# Mutations in a minibinder for a PadR-family regulator

The target was a DNA-binding transcriptional regulator of the PadR family.

Target sequence: MTADKTDDDSYLDTSYWNGMIKMSLSRLFILRCLFEEPMHGYAITKRISELTSGCCAPTEGSLYPALNEFQKKGYVTSESRTVNGRERKTYKLTDRGEEAYRTGLEAWEETAEALLEAKKELELSG

Starting minibinder: SLSIEEIESRLSSIFKRRISKKAISFFKLFFGEGEGEGEDDEEEEAAFALLLRAMLPLLLKLLNS

In silico complex, binder last:
Amino acid sequence: MTADKTDDDSYLDTSYWNGMIKMSLSRLFILRCLFEEPMHGYAITKRISELTSGCCAPTEGSLYPALNEFQKKGYVTSESRTVNGRERKTYKLTDRGEEAYRTGLEAWEETAEALLEAKKELELSG
Amino acid sequence: SLSIEEIESRLSSIFKRRISKKAISFFKLFFGEGEGEGEDDEEEEAAFALLLRAMLPLLLKLLNS
Repeated sequence: MTADKTDDDSYLDTSYWNGMIKMSLSRLFILRCLFEEPMHGYAITKRISELTSGCCAPTEGSLYPALNEFQKKGYVTSESRTVNGRERKTYKLTDRGEEAYRTGLEAWEETAEALLEAKKELELSG
Repeated sequence: SLSIEEIESRLSSIFKRRISKKAISFFKLFFGEGEGEGEDDEEEEAAFALLLRAMLPLLLKLLNS
């Protein structure tokens, strides 16, 4: 009972849902970066910050779990090289990852169009 | 002056009409509902519900701007 009541209240928090949207967009932008070219993790974060004017760049704590998940699902591969005693991973999009990126673009486009339609429809109602 | 429930119902109806099942399957990847890429109807309904709940506050802000 207590956990359900607490969890229900979290759904009313606007900043919680804004964070969910930003995290979802960060994952799409990770795929976008790798669609352009293979990259190291730090380059991905820098590129997303540039593309989104600082809005949606993932932290290290969110970037590498997302890359791990993408590897598990076959969307991303990595190649490790040791240069000057440091391991550096370069991430690369697979064919399945490219399909996921294109699908994600379509999904967000559909959602944005639906949201704008809802806004227009409800403005006419009131 | 529609109630929140009416606004949510209308958003849900528009989402069902305009957002494809393929798009809902993609959102399962990003909202953490189920780890598979399966076409399980229960997972799709959960992903749809999360998408709807995520978009409702944004719609409310757009209506007030």

All structures here were computed, and each verdict rests on a predicted interface score, not a measured affinity.

Variant 1. With P57A, L59F and L63F in the binder's third helix, the modelled interface deteriorated sharply. Pro57 had lain against target Trp17, while the two leucines shared target Lys119 and Leu122. The variant could not be placed reliably. Aromatic rings may have been too bulky here, though no mutation was tested alone. The starting design remained the incumbent.

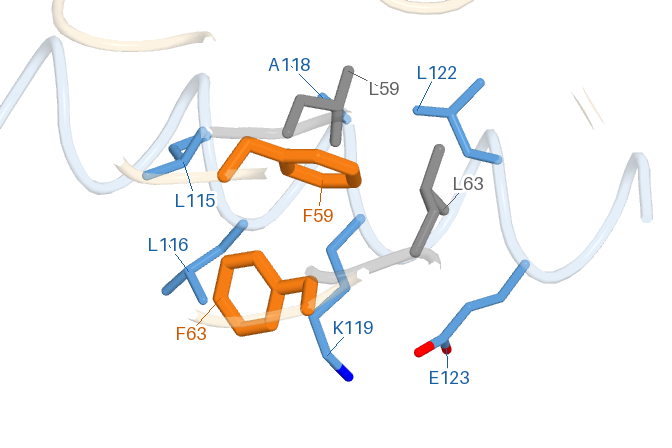
L59F and L63F near target Leu115, Lys119 and Leu122, with old side chains in gray, new ones in orange and target residues in blue. In every panel, a dashed line is a polar contact in that particular model; the discussion ignores those that don't recur across predictions.

Variant 2. A54M, also in the third helix, left the ranking essentially unchanged and was not adopted. Ala54 had touched target Trp17, whereas the longer methionine reached target Met20, apparently trading one hydrophobic contact for another.

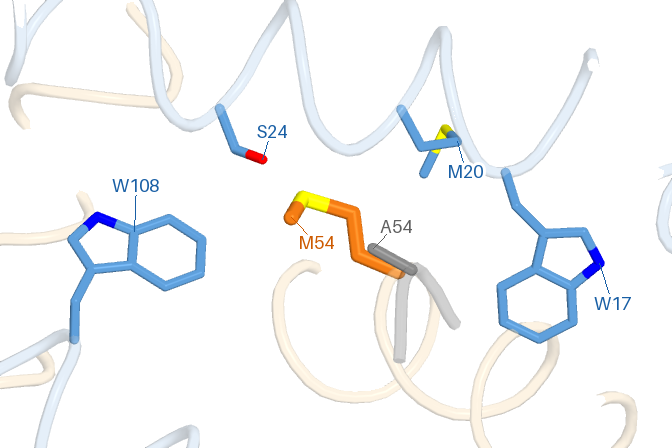
A54M beside target Trp17, Met20, Ser24 and Trp108.

Variant 3. Pairing F27M with A54M was predicted to strengthen binding, and this variant became the incumbent. Met27, in the second helix, kept the phenylalanine's partners, target Ala107 and Trp108, while Met54 now spanned target Trp17, Met20 and Ile21. Since A54M alone had been neutral, the gain depended on F27M, by itself or together with Met54. A flexible chain in place of a ring may have let the helices settle more closely.

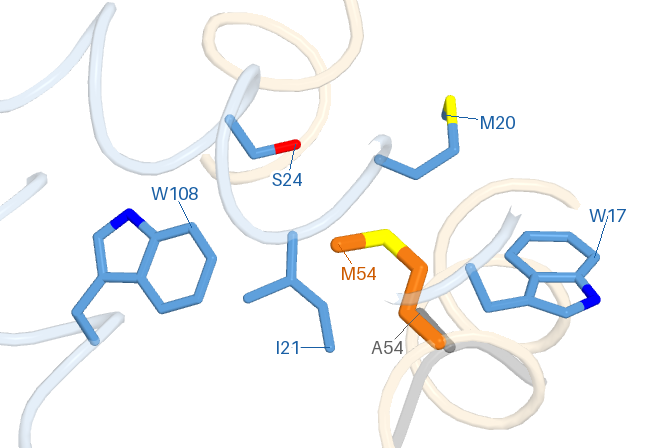
A54M among target Trp17, Met20, Ile21 and Trp108.

Variant 4. The combination of F26I and E35Y ranked far lower than the incumbent. Phe26, in the second helix, had covered target Ala100, Thr103 and Gly104, and the loop residue Glu35 had formed a salt bridge with target Lys73. No dependable binding mode emerged, and this comparison could not separate the change of shape from the loss of charge.

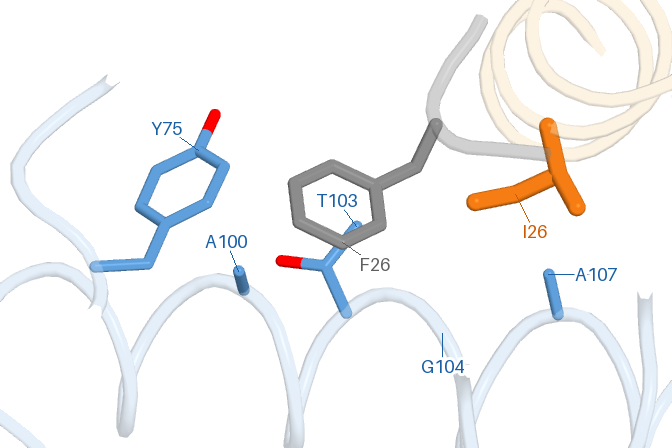
F26I near target Ala100, Thr103, Gly104 and Ala107.

Variant 5. F26N with F30L was expected to give a much weaker binder, whose position on the target was uncertain. Phe30 had fitted among target Ser24, Arg27, Leu28, Gly104 and Trp108, with a backbone hydrogen bond to Ser24. Shrinking it while making position 26 polar plausibly stripped the second helix of much of its hydrophobic face.

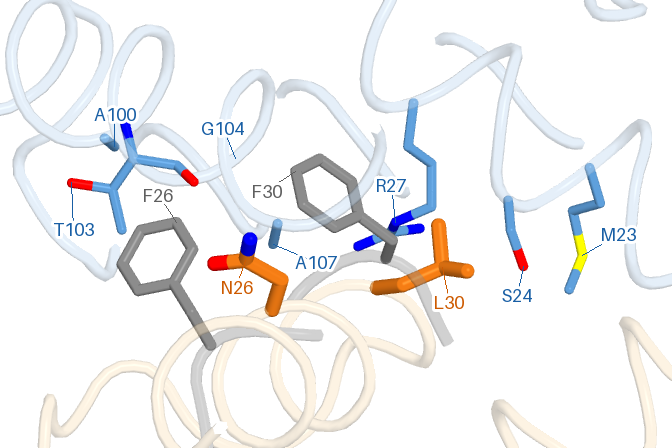
F26N and F30L near target Ser24, Arg27, Thr103 and Gly104, with the variant laid onto the earlier design's pose.

Variant 6. I19V, in the loop between the first two helices, was far inferior by the score. Ile19 had rested on target Thr111 and Ala114, but valine, one carbon shorter, only grazed these and target Glu110. Binder Leu51 and Met55 also lost contacts, suggesting that the isoleucine's reach helped seat the third helix.

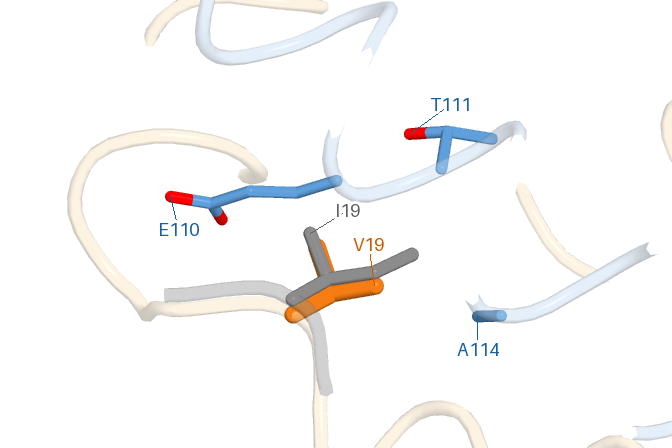
I19V beside target Glu110, Thr111 and Ala114.

Variant 7. E35Y alone was predicted to weaken binding greatly. The salt bridge to target Lys73 disappeared, and the neutral tyrosine found no lasting partner. An acidic side chain seemed to suit this loop better. The mutation could also have accounted for the result of variant 4, leaving the effect of F26I unresolved.

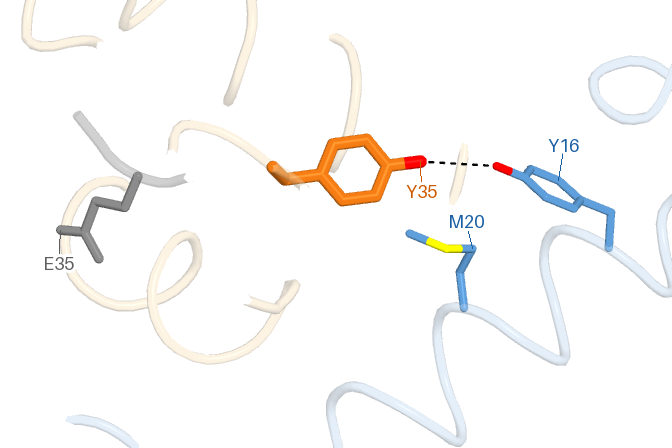
E35Y with target Tyr16 and Met20, the old binder laid onto the new pose.

Variant 8. The modelled interface improved with F26M, which was carried forward in the new incumbent. Methionine met the same target residues as phenylalanine, Ala100, Thr103 and Gly104, while binder Leu29 lost its contact with target Lys73. These contacts did not explain the gain, although a pliable, unbranched chain might conform better to a surface of such small residues.

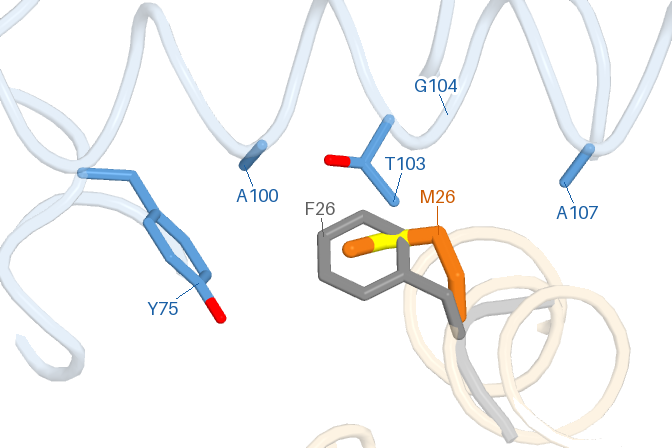
F26M against target Ala100, Thr103, Gly104 and Ala107.

Variant 9. On its own, F30L ranked far lower and left no trustworthy model of the complex. In the incumbent, Phe30 bridged two target helices, touching Ser24, Arg27, Leu28 and Leu31 on one and Gly104 and Trp108 on the other. Leucine is also hydrophobic, so the site probably needed the ring's size and flat shape. This mutation may likewise have sufficed to undo variant 5.

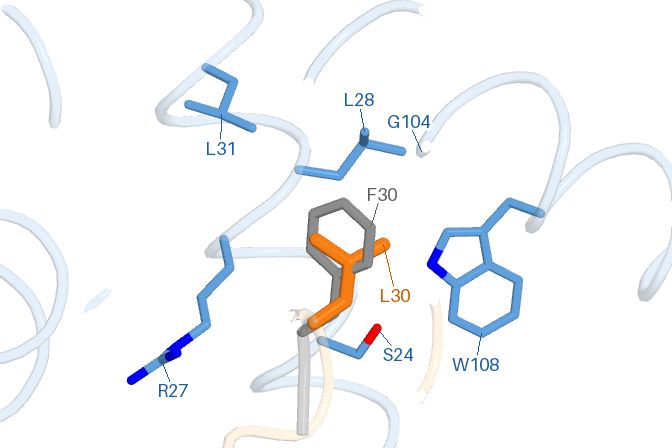
F30L among target Ser24, Arg27, Leu28, Leu31, Gly104 and Trp108.

Variant 10. L11K and K61F together caused the modelled interface to deteriorate severely. Leu11, in the first helix, had only brushed target Leu115 and Ala118, and Lys61, in the third, had no consistent partner. Such sparse contacts did not explain why the docking became uncertain. A charge at position 11 may have disturbed the binder's own hydrophobic core.

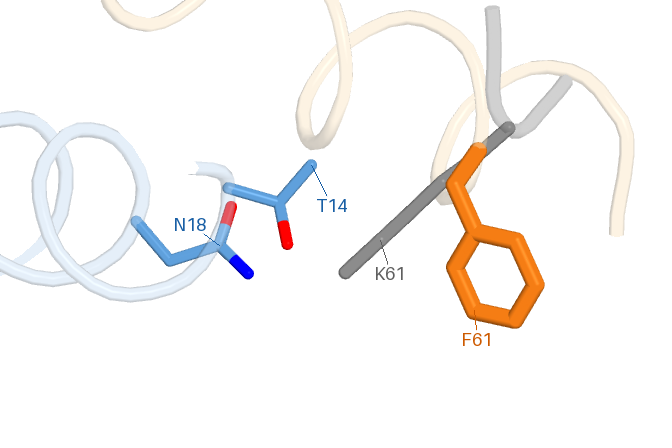
K61F near target Thr14 and Asn18, with the variant laid onto the earlier design's pose.

Variant 11. A variant carrying I4W, M27G and L62W was expected to be a far weaker binder, and its placement was unreliable. Ile4 had made only glancing contact with target Tyr11, but Met27 had lain against target Ala107 and Trp108, and Leu62 against target Leu115 and Lys119. Glycine removes a side chain and destabilizes helices, while tryptophan demands room, so any of the three could have contributed.

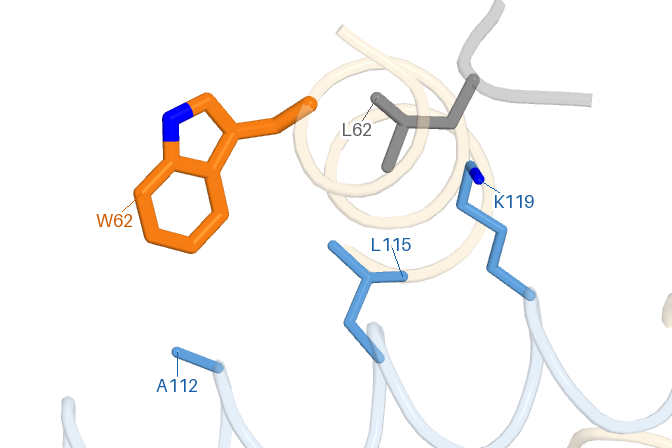
L62W near target Ala112, Leu115 and Lys119, with the variant laid onto the earlier design's pose.

Variant 12. A23E combined with L51Y proved greatly inferior by the score. Ala23, in the second helix, had faced target Ala107, and Leu51, in the third, had touched target Thr111. The prediction settled on no credible arrangement. A carboxylate in a close alanine pairing, a large ring beside the threonine, or both may have held the surfaces apart.

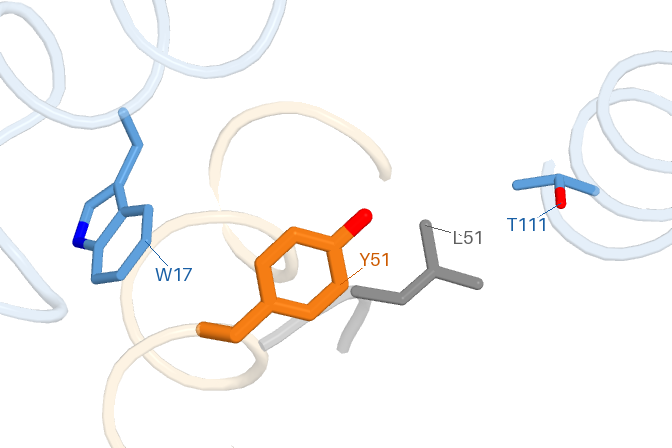
L51Y near target Trp17 and Thr111, with the variant laid onto the earlier design's pose.

Variant 13. Together, I19V, L29V and E37N were predicted to weaken binding substantially. Val29, in the second helix, preserved the leucine's backbone hydrogen bond to target Arg27 and its contacts with target Phe70 and Tyr75. Loop position 37 had no stable partner before or after. Val19 again only skimmed target Thr111 and Ala114, making it the likeliest cause in light of variant 6.

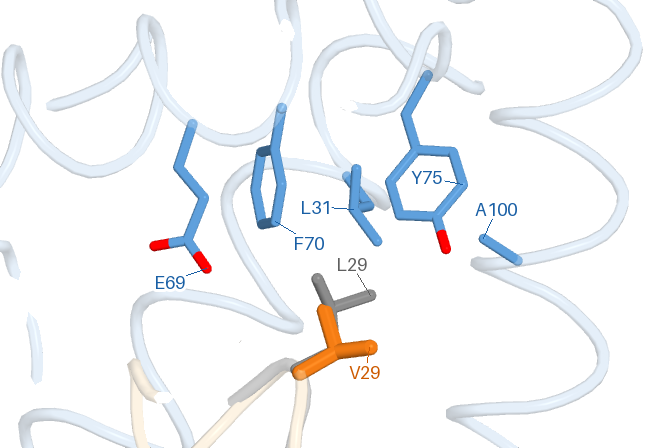
L29V beside target Leu31, Phe70 and Tyr75.

Variant 14. I14V, F15M and I19F as a set ranked much lower. In the first helix, Val14 retained target Ala114, Glu117 and Ala118, but Met15 lost the phenylalanine's contact with Ala114. Phe19 kept the isoleucine's partners and added target Glu110, while binder Ser20 lost its hydrogen bonds to that glutamate. The ring may have displaced the loop, though the loss at position 15 could have mattered too.

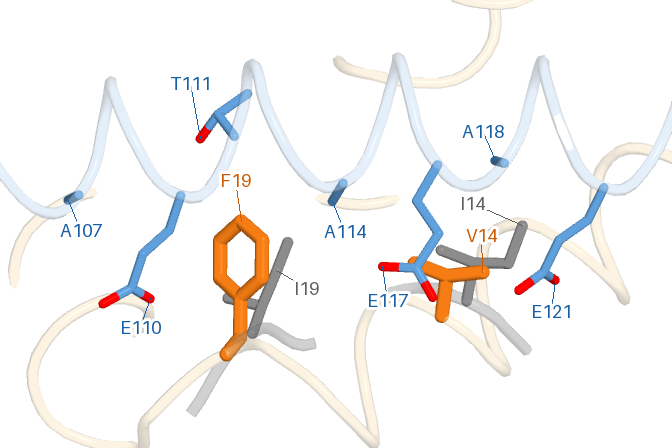
I14V and I19F along target Glu110, Thr111, Ala114, Glu117 and Ala118.

Variant 15. With I7L and F15V, both in the first helix, the design was inferior by the score. Leu7 touched target Leu122 just as isoleucine had, whereas Val15 no longer reached target Ala114. Binder Arg18 also lost Ala114 and its salt bridge to target Glu113. The contacts pointed to the missing ring at position 15, although the two mutations were not separated.

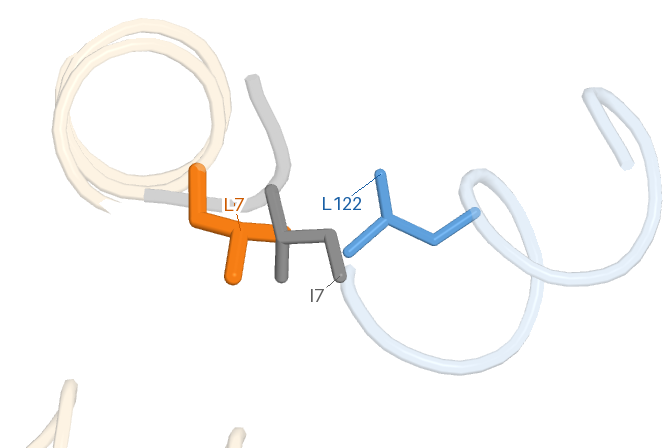
I7L beside target Leu122.

Variant 16. I14V, L50I and R53K yielded what was expected to be a stronger binder, and it replaced the incumbent. Val14 kept target Ala114, Glu117 and Ala118. In the third helix, Ile50 and Lys53 both stayed on target Trp17, though position 50 gave up target Met20. Binder Phe31 picked up Met20, and binder Arg10 gained a salt bridge to target Glu121, while Arg18 lost its bridge to target Glu113. These conservative changes may have subtly reseated the binder, but none could be credited individually.

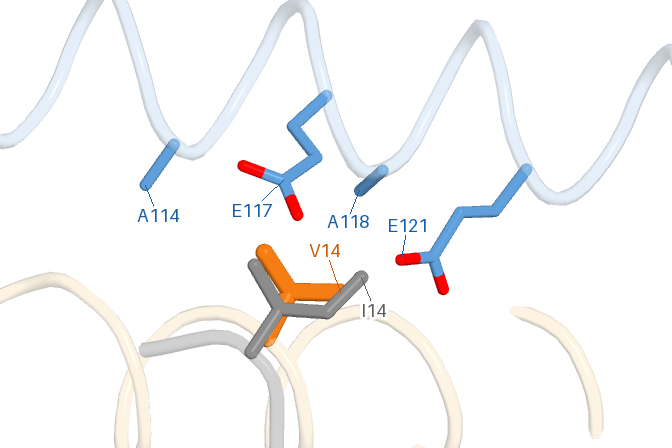
I14V beside target Ala114, Glu117, Ala118 and Glu121.

Variant 16 was the best design overall. It carried I14V, F26M, M27 from F27M, L50I, R53K and A54M, ranked far higher than the starting design, and had a confidently predicted interface.

Final sequence: SLSIEEIESRLSSVFKRRISKKAISMMKLFFGEGEGEGEDDEEEEAAFAILLKMMLPLLLKLLNS

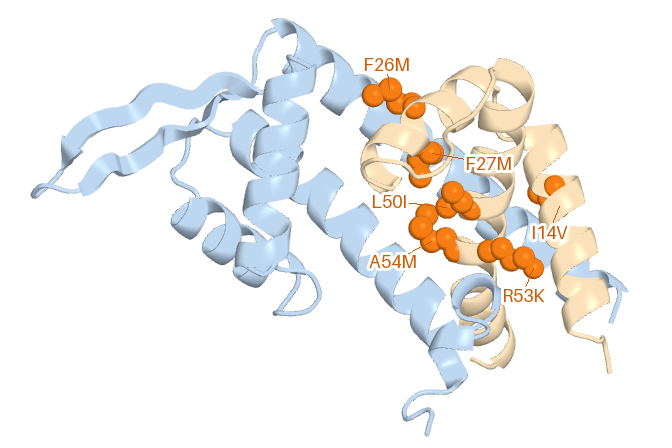
The final complex, with the target in pale blue, the binder in pale orange and side chains that differ from the start as orange spheres.

For this target, the predictions favored a closely fitted hydrophobic face. The clearest preferences were the binder's aromatic Phe30, between target Ser24, Leu28 and Trp108, and its Ile19, over target Thr111 and Ala114. Flexible methionines were preferred at binder positions 26 and 27, along the target helix from Ala100 to Trp108. The binder's third helix supplied aliphatic side chains: Ile50 and Met54 for target Trp17, Met20 and Ile21, and Leu51, Met55 and leucines 58, 59, 62 and 63 for the stretch from target Thr111 to Leu122.

Among polar contacts, the best model paired binder Arg10, Arg17 and Arg18 with target Glu117 and Glu121, and binder Ser20 with target Glu110. Glutamate was favored over tyrosine at binder position 35, although it lay against target Met20 in the final model, so a bridge to Lys73 may not be the whole explanation.

The predictions argued most directly against shortening the binder's Ile19 or Phe30. With less certainty, because the mutations came in groups, they also disfavored replacing Phe15, putting a charge at binder position 11 or 23, placing glycine at 27, and adding bulky rings at position 19 or in the third helix.